The surface that the binder covered on this acyl-CoA N-acyltransferase from Crucibulum laeve was assembled from helices, strands and loops, with aromatic and aliphatic side chains lying among charged ones. The binder, a 63-residue miniprotein of three helices, laid its long first helix across this surface and touched it on either side with the other two.

Target sequence: MFTTDRLHLRAWREGDDENILSLFNNAHLAPSFAPDFIVPRGPKHKEFMNKMAEDALMYCVIEEKETNKYMGVVGFENKPDGKNRRGQFVIGMLPEFWRKGYGEEASRFVIDYGFRSLGLHRISLGVFEGNDRAIALYRRLGFVDEGTLRKQLWKDGGWWDVYLMGLLEDEWATAQKSTTASGR

Starting binder sequence: SSEMEEFLRQAGDFMLFKAQQFVAEGKMSYDDIKEMLEDAVAEGEPEAPRMLKSFKEWYAAMQ

Folding the sequences together gives this model.
């Protein structure tokens, strides 16, 4: 379990799929994480969620420290790759916890852990066009634009772009030195 | 609320992206994902009809 000023970041455990239902709005999306005694799930839902979890380098549940309320998920969705030392960042937060700095707090911890403790040299992400809230967060964290996967997602009768952003270990280290010097 | 609608739309788009990726990579079949989405529609999930429609259109165009 990891701890920040206001958050617990803990490993995924059985039953967490019911807590993240509100992120995906589907009780059937995470059968490997649902307690078997609560809701029967088809094998296809279990397989889908297992495939997502199998590839994750790190996948944490975000909980509010004072209440233990489920708030979201954060981590690196890519397979471990010690040779290339890369992380594919992901974060999702329930709307009731937006605009309170929680997403940034969780993100800064996980990014720093990725560089310092997991030995990553590069963290990257994709963000769907039109997700301005996420793009704004990533820019505050120091991610820079690296290009566009044009027409990557089919939805709503058309193709939509995925924007690529990246952050290097030395960029993060430099930014943290400036922040620390300011805060002293 | 509009924030809840935004959240649900973003979550649905993420799941749709993973679904298309799984089929393209051969991790799950089209029929398996379609069955998953049809179950979600039957359960009343707000974004599931939009996801199912887009998923079926995507697969048809891929053929």
């Amino acid at each position: 379990m990891f701890t920040t000023d206001r958050l617990h970041l803990r490993a995924w455990r059985e039953g967490d799929d019911e807590n993240i239902l509100s992120l995906f709005n589907n009780a059937h999306l995470a059968p490997s994480f649902a307690p078997d005694f609560i809701v029967p799930r088809g094998p296809k839902h279990k397989e889908f969620m297992n495939k997502m979890a199998e590839d994750a380098l790190m996948y944490c549940v975000i909980e509010e420290k004072e209440t233990n309320k489920y708030m979201g998920v954060v981590g690196f969705e890519n397979k471990p790759d010690g040779k290339n030392r890369r992380g594919q960042f992901v974060i999702g937060m329930l709307p009731e916890f937006w605009r309170k700095g929680y997403g940034e707090e969780a993100s800064r911890f996980v990014i720093d852990y990725g560089f310092r403790s997991l030995g990553l040299h590069r963290i990257s992400l994709g963000v769907f066009e039109g997700n301005d809230r996420a793009i704004a967060l990533y820019r505050r964290l120091g991610f820079v634009d690296e290009g566009t996967l044009r027409k990557q997602l089919w939805k709503d009768g058309g193709w939509w772009d995925v924007y690529l952003m990246g952050l290097l270990e030395d960029e993060w280290a430099t930014a943290q030195k400036s922040t620390t010097a300011s805060g002293r | 609320s509009s924030e809840m609608e935004e959240f649900l739309r973003q979550a649905g788009d993420f799941m749709l992206f993973k679904a298309q990726q799984f089929v393209a990579e051969g991790k799950m079949s089209y029929d398996d994902i379609k069955e998953m989405l049809e179950d979600a529609v039957a359960e009343g999930e707000p974004e599931a009809p939009r996801m199912l429609k887009s998923f079926k259109e995507w697969y048809a165009a891929m053929q």

All structures and outcomes described here came from computer prediction, and none was measured. Each trial made several swaps in the binder and was compared with the working design, the best one up to that point.

## Trial 1: positions 7 and 45

Swapping F to E at position 7 and E to S at position 45 weakened the modelled interaction. The binder's F7, in the first helix, had rested against the target's L23, L94, P95 and W98, while its loop residue E45 had touched the target's N26. The variant could not be placed reliably, so its contacts were unknown. A carboxylate is costly to bury among nonpolar groups, which made position 7 the likelier cause.

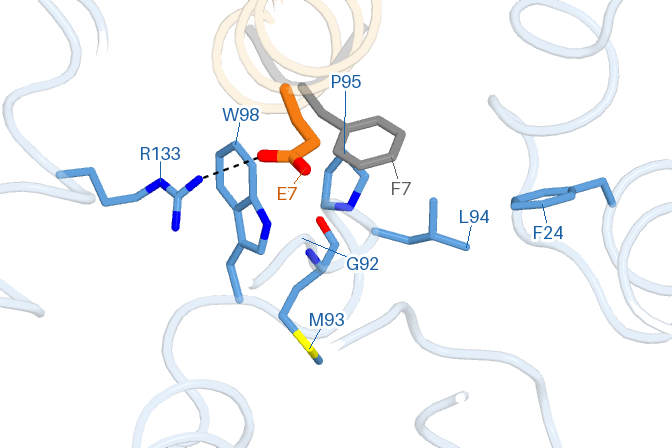
F to E at position 7 is shown near the target's L94, P95 and W98, with the old side chain gray, the new one orange and target residues blue. The close-ups each come from a single predicted structure, whose polar contacts are dashed; the text counts only contacts that most of the models share.

## Trial 2: positions 18, 22, 54 and 57

With K to M at position 18, F to L at 22, S to E at 54 and E to M at 57, the design ranked worse. The binder's K18 had formed a salt bridge with the target's E77, and its F22 had lain against the target's F48, K51 and M52. In the third helix, S54 and E57 had hydrogen bonded to the target's D156 backbone and W154, respectively. No dependable pose emerged. Methionine could not have replaced either charged side chain's polar bond, but the blame could not be divided among the swaps.

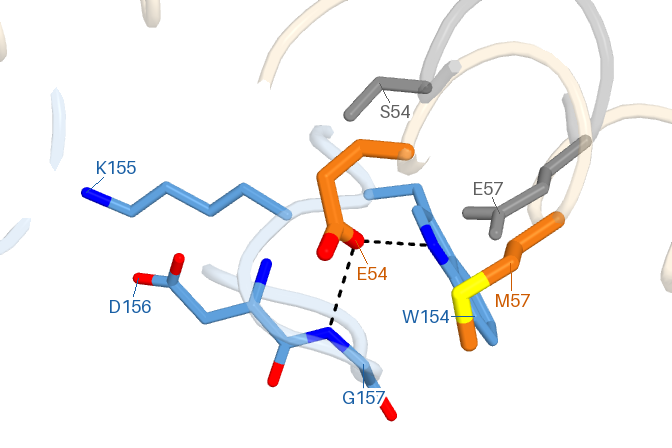
S to E at position 54 and E to M at 57 are shown beside the target's W154, K155 and D156.

## Trial 3: positions 7 and 17

Predicted affinity fell sharply after swaps of F to R at position 7 and F to I at position 17. Both rings had been well engaged, the binder's F7 in the target patch around P95 and W98, and its F17 against the target's F128, Q152 and L153. The new binding mode was uncertain. Arginine would have brought charge to a greasy site and isoleucine lacks a flat aromatic face, so either might have hurt.

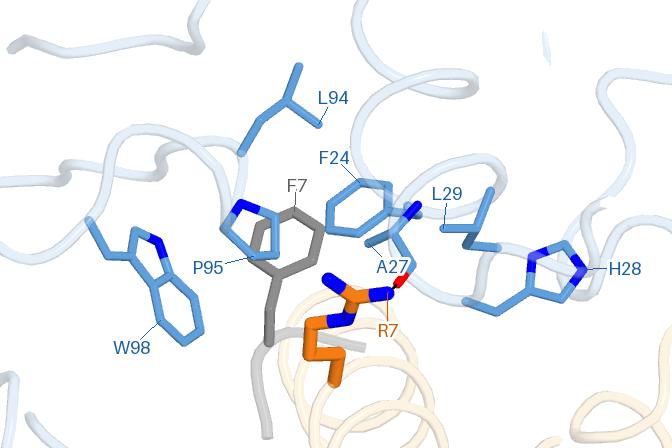
F to R at position 7 is shown with the target's F24, L94, P95 and W98.

## Trial 4: positions 14 and 17

The swaps F to W at position 14 and F to Y at position 17 strengthened the modelled interaction. In the first helix, F14 had touched the target's F24, whereas the larger tryptophan lay against the target's M52. The binder's Y17 preserved the packing on the target's F128, Q152 and L153 and added a hydrogen bond to Q152. Keeping both positions aromatic while extending their reach plausibly improved the fit, though neither swap was tested alone. This became the working design.

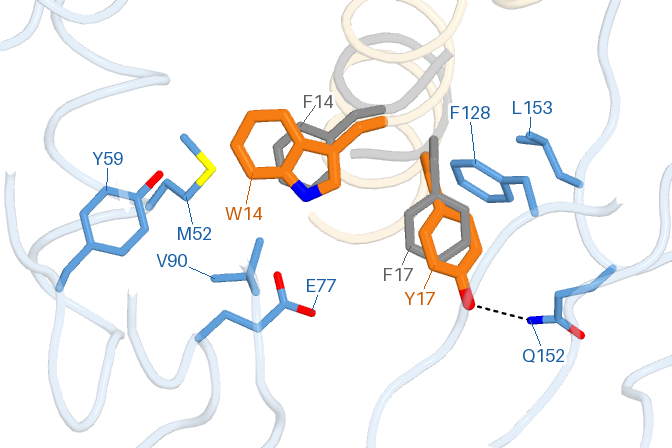
F to W at position 14 and F to Y at 17 are shown among the target's M52, F128, Q152 and L153.

## Trial 5: positions 4 and 13

A variant with M to Q at position 4 and D to Q at position 13 ranked about the same. The binder's Q4 still touched the target's A27 but no longer its P95. Q13 gave up aspartate's salt bridge to the target's K155 while packing on F128, L153 and K155. The binder's E47 paired with that lysine instead, perhaps compensating. Hydrogen bonds from the binder's Y17 and Q20 also disappeared without evident net cost. The swaps were not kept.

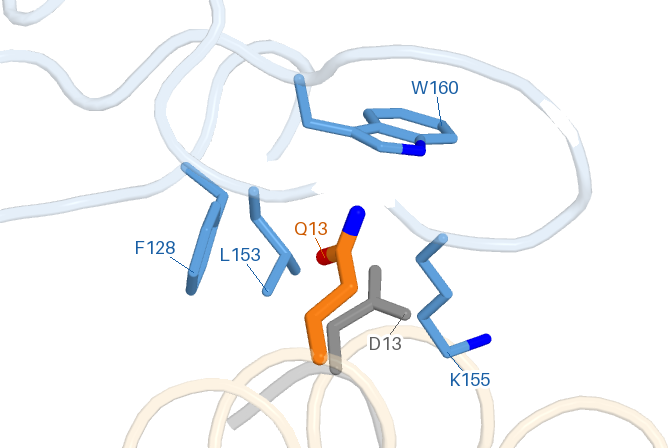
D to Q at position 13 is shown beside the target's F128, L153 and K155.

## Trial 6: positions 19 and 40

After swaps of A to R at position 19 and A to V at position 40, the design was expected to be a much weaker binder. Its A19 had sat against the target's F48, and its A40, in the second helix, had only grazed the target's R41. No trustworthy pose was obtained. A long, charged arginine probably could not fit where a methyl group had met an aromatic ring, although the valine may have contributed.

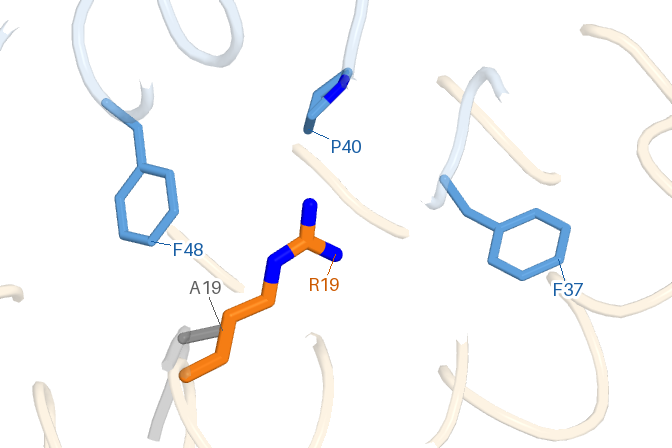
A to R at position 19 is shown near the target's F37, P40 and F48.

## Trial 7: positions 3 and 27

Predicted affinity held steady with E to D at position 3 and K to D at position 27. The shorter acid at the binder's N-terminal end still packed on the target's W98 and paired with its R99. In the binder's first loop, the charge reversal removed a salt bridge to the target's D55 and left D27 against the target's K51. That bridge therefore seemed dispensable, as exposed ion pairs often are. The working design stayed as it was.

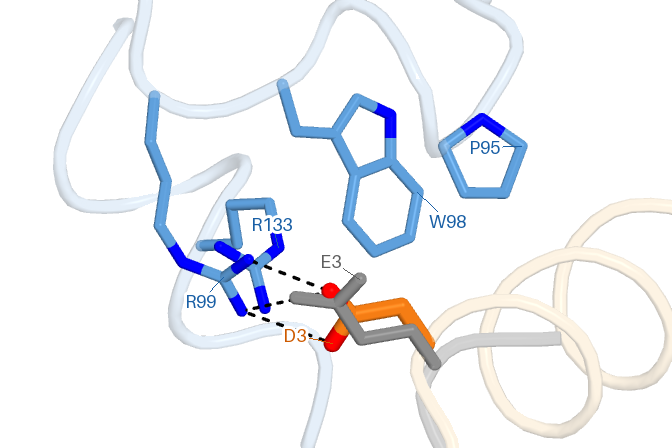
E to D at position 3 is shown next to the target's W98 and R99.

## Trial 8: positions 22 and 46

Swapping F to M at position 22 and P to N at position 46 left the ranking essentially unchanged. The binder's M22 covered the same target residues as the ring had, F48, K51 and M52, suggesting that a flexible nonpolar chain could serve there. Its loop residue P46 had touched the target's H28, whereas N46 only brushed the target's D36. Neither swap was carried forward.

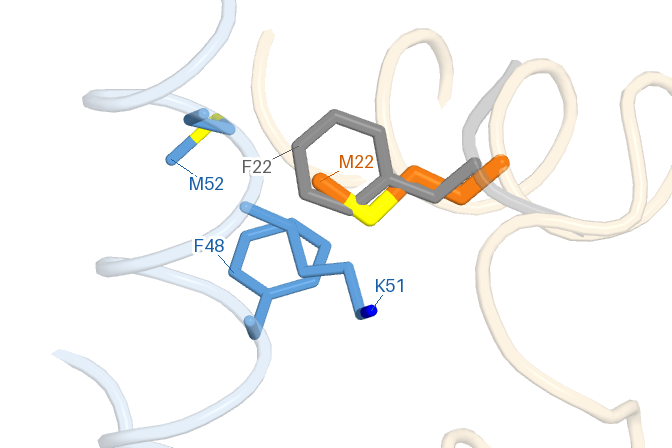
F to M at position 22 is shown against the target's F48, K51 and M52.

## Trial 9: positions 32 and 40

The design performed comparably in silico with D to N at position 32 and A to I at position 40, both in the second helix. The neutral amide lost a salt bridge to the target's K44 but also removed a like charge from beside the target's E47, effects that may have cancelled. The binder's I40 packed on the target's H45. Tolerance of this branched residue pointed to arginine as the likelier problem in trial 6. The working design was retained.

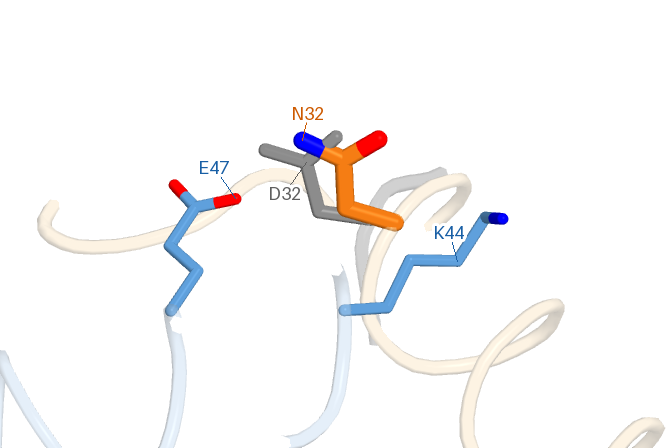
D to N at position 32 is shown with the target's K44 and E47.

## Trial 10: positions 11, 13, 19 and 28

Combining A to L at position 11, D to Q at 13, A to R at 19 and M to W at 28 made the modelled interaction much weaker. The binder's A11 had touched the target's F24, and its A19 and M28 had both met the target's F48. The variant had no reliable pose. Since Q13 had been tolerated earlier, crowding by the other, bulkier replacements was the more plausible cause, with R19 again under suspicion.

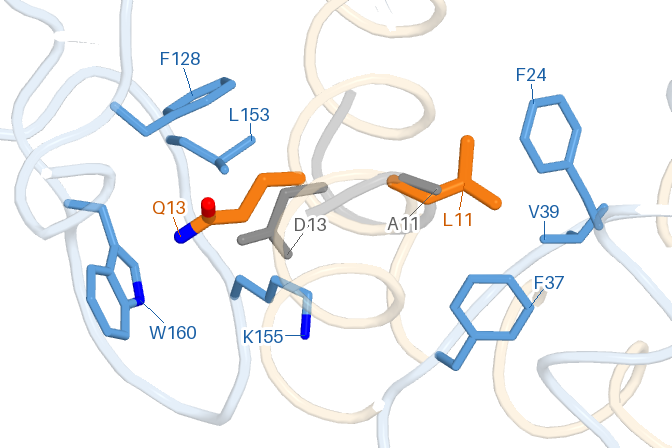
A to L at position 11 and D to Q at 13 are shown with the target's F24, F37, F128 and K155.

## Trial 11: positions 22 and 46

With F to K at position 22 and P to L at position 46, the design underperformed in silico. The binder shifted on the target. Its K22 touched the target's D36 instead of F48, K51 and M52, its L46 found no steady partner, and its W14 came away from the target's M52. Given that methionine had been accepted at 22, lysine's charge may have been what unsettled the patch, though the loop swap could also have mattered.

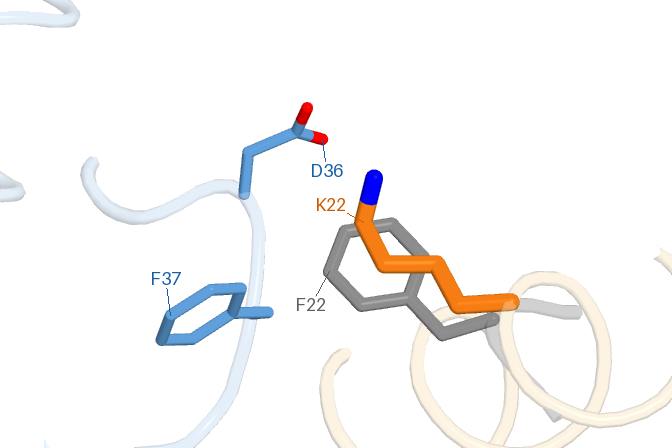
F to K at position 22 is shown near the target's D36 and F37, with the old binder laid onto the new pose.

## Trial 12: positions 7, 10, 11 and 45

Predicted affinity fell with F to E at position 7, Q to M at 10, A to G at 11 and E to Q at 45. In a shifted pose, the binder's E7 scarcely reached the target's W98, and its E3 and E6 lost their packing on that ring. M10 touched the target's N131 without the former hydrogen bond, and G11 had no steady contact. Q45 exchanged a salt bridge with the target's R41 for a hydrogen bond to the V39 backbone. The start of the first helix appeared to have lost its anchor, consistent with the earlier charged swaps at 7.

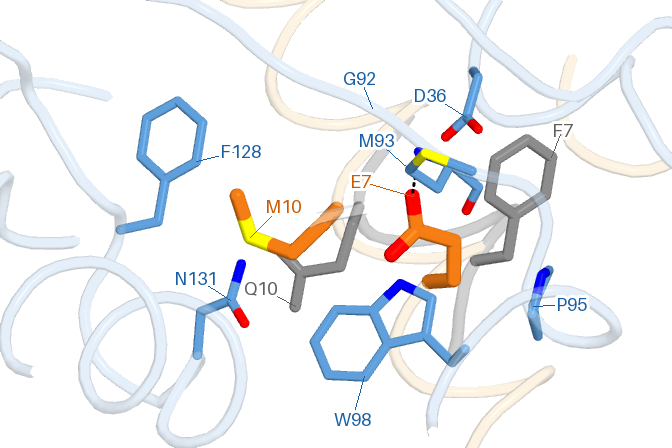
F to E at position 7 and Q to M at 10 are shown near the target's P95, W98 and N131.

## Trial 13: positions 16 and 50

The pair L to I at position 16 and R to E at position 50 ranked worse. The binder's L16 had packed on the target's L153 and K155, but isoleucine, which branches nearer the backbone, hardly met L153. In the third helix, E50 lacked arginine's salt bridge to the target's D156 and only skimmed that region. The pose moved, and the binder's Y17 and Q20 lost their hydrogen bonds. Altered shape, reversed charge or both could have been responsible.

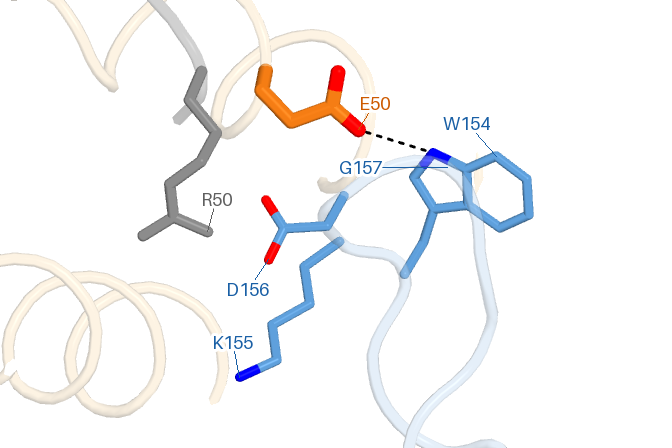
R to E at position 50 is shown beside the target's W154, K155, D156 and G157.

## Trial 14: positions 40 and 61

The swaps A to G at position 40 and A to L at position 61 raised predicted affinity greatly. The binder's G40 made no steady contact, where alanine had made very little. Near the end of the third helix, A61 had not engaged the target, but leucine reached its W154. Covering more of this indole with a nonpolar side chain was the most evident explanation, although an indirect effect of glycine could not be excluded. Both swaps entered the working design.

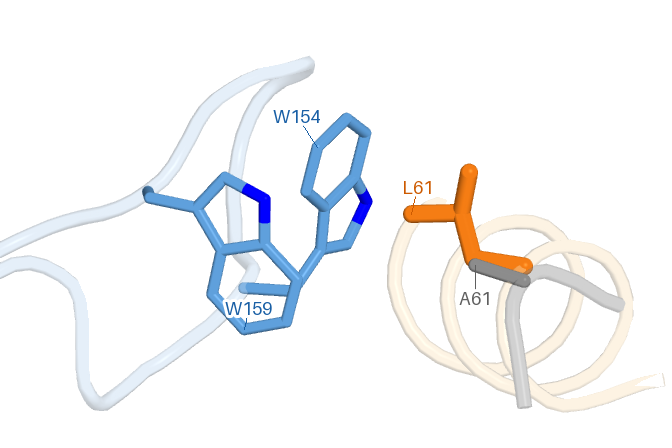
A to L at position 61 is shown with the target's W154 and W159.

## Trial 15: positions 3, 9, 12 and 13

With E to D at position 3, R to E at 9, G to S at 12 and D to T at 13, the variant outperformed the working design in silico. The binder's D3 kept the contacts with the target's W98 and R99. Where R9 had lacked a steady partner, E9 formed a salt bridge with the target's K155, albeit near the acidic D156. T13 packed on the target's F128 and hydrogen bonded to K155, removing aspartate's own repulsion from D156. S12 made no steady contact, though it may have stabilized the helix relative to glycine. The rearranged bonding around K155 was a plausible source of the gain, and all four swaps were kept.

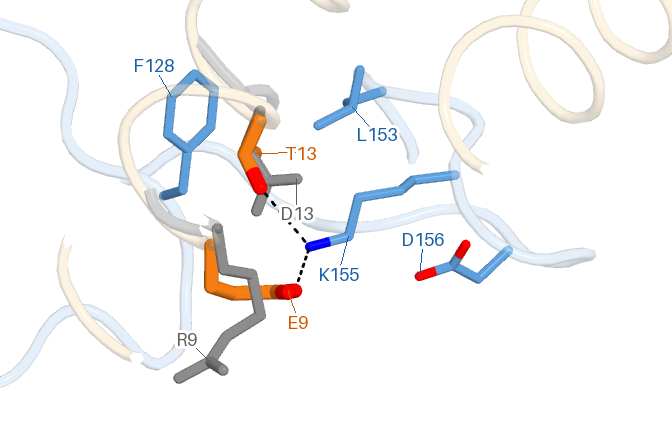
R to E at position 9 and D to T at 13 are shown around the target's F128, K155 and D156.

## Trial 16: positions 7, 13, 17 and 45

Swapping F to W at position 7, T to E at 13, Y to F at 17 and E to V at 45 gave a design expected to be a far weaker binder. Its W7 touched the target's L94, P95 and W98 but missed P35, I38 and M93, which phenylalanine reached in the working design. E13 lost the hydrogen bond to the target's K155, and F17 retained only the target's F128. V45 traded the salt bridge with the target's R41 for packing on F37 and V39. These losses probably added up, and the swaps were discarded.

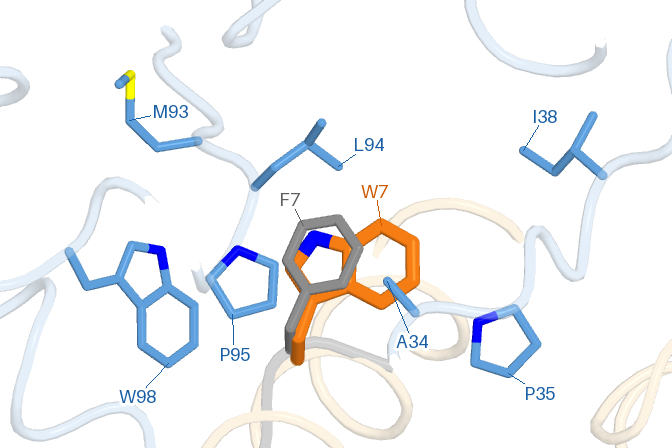
F to W at position 7 is shown among the target's P35, I38, M93, P95 and W98.

## What this target wants

The best design was that of trial 15, which also carried the swaps from trials 4 and 14. It ranked far better than the start, and its interface was predicted with confidence.

Final binder sequence: SSDMEEFLEQASTWMLYKAQQFVAEGKMSYDDIKEMLEDGVAEGEPEAPRMLKSFKEWYALMQ

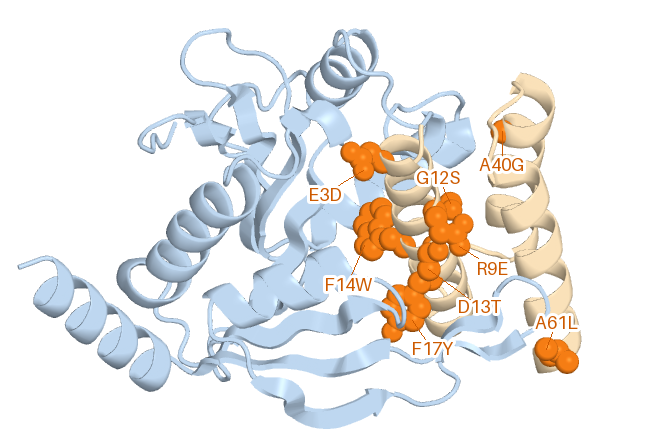
The whole final complex is shown with the target pale blue, the binder pale orange and the side chains that differ from the start as orange spheres.

The predictions favored a first helix anchored by nonpolar side chains. These were phenylalanine at 7 against the target's P95 and W98, leucine at 16 on its L153, tryptophan at 14 and tyrosine at 17 around its F128, and phenylalanine or methionine at 22 on its F48 and M52. In the third helix, they favored leucine at 61, joining the binder's E57 and W58 on the target's W154.

Among polar residues, the preferred design offered glutamate at 9 and threonine at 13 to the target's K155, lysine at 18 to its E77, and arginine at 50 and serine at 54 to its D156. The salt bridges from binder positions 27 and 32 appeared optional, and either acid served at 3.

The predictions disfavored variants with charge at 7 or 22, tryptophan at 7, arginine in place of the small alanine at 19, or an acid at 50. Because swaps always came in groups, each of these preferences remained an inference about the individual position.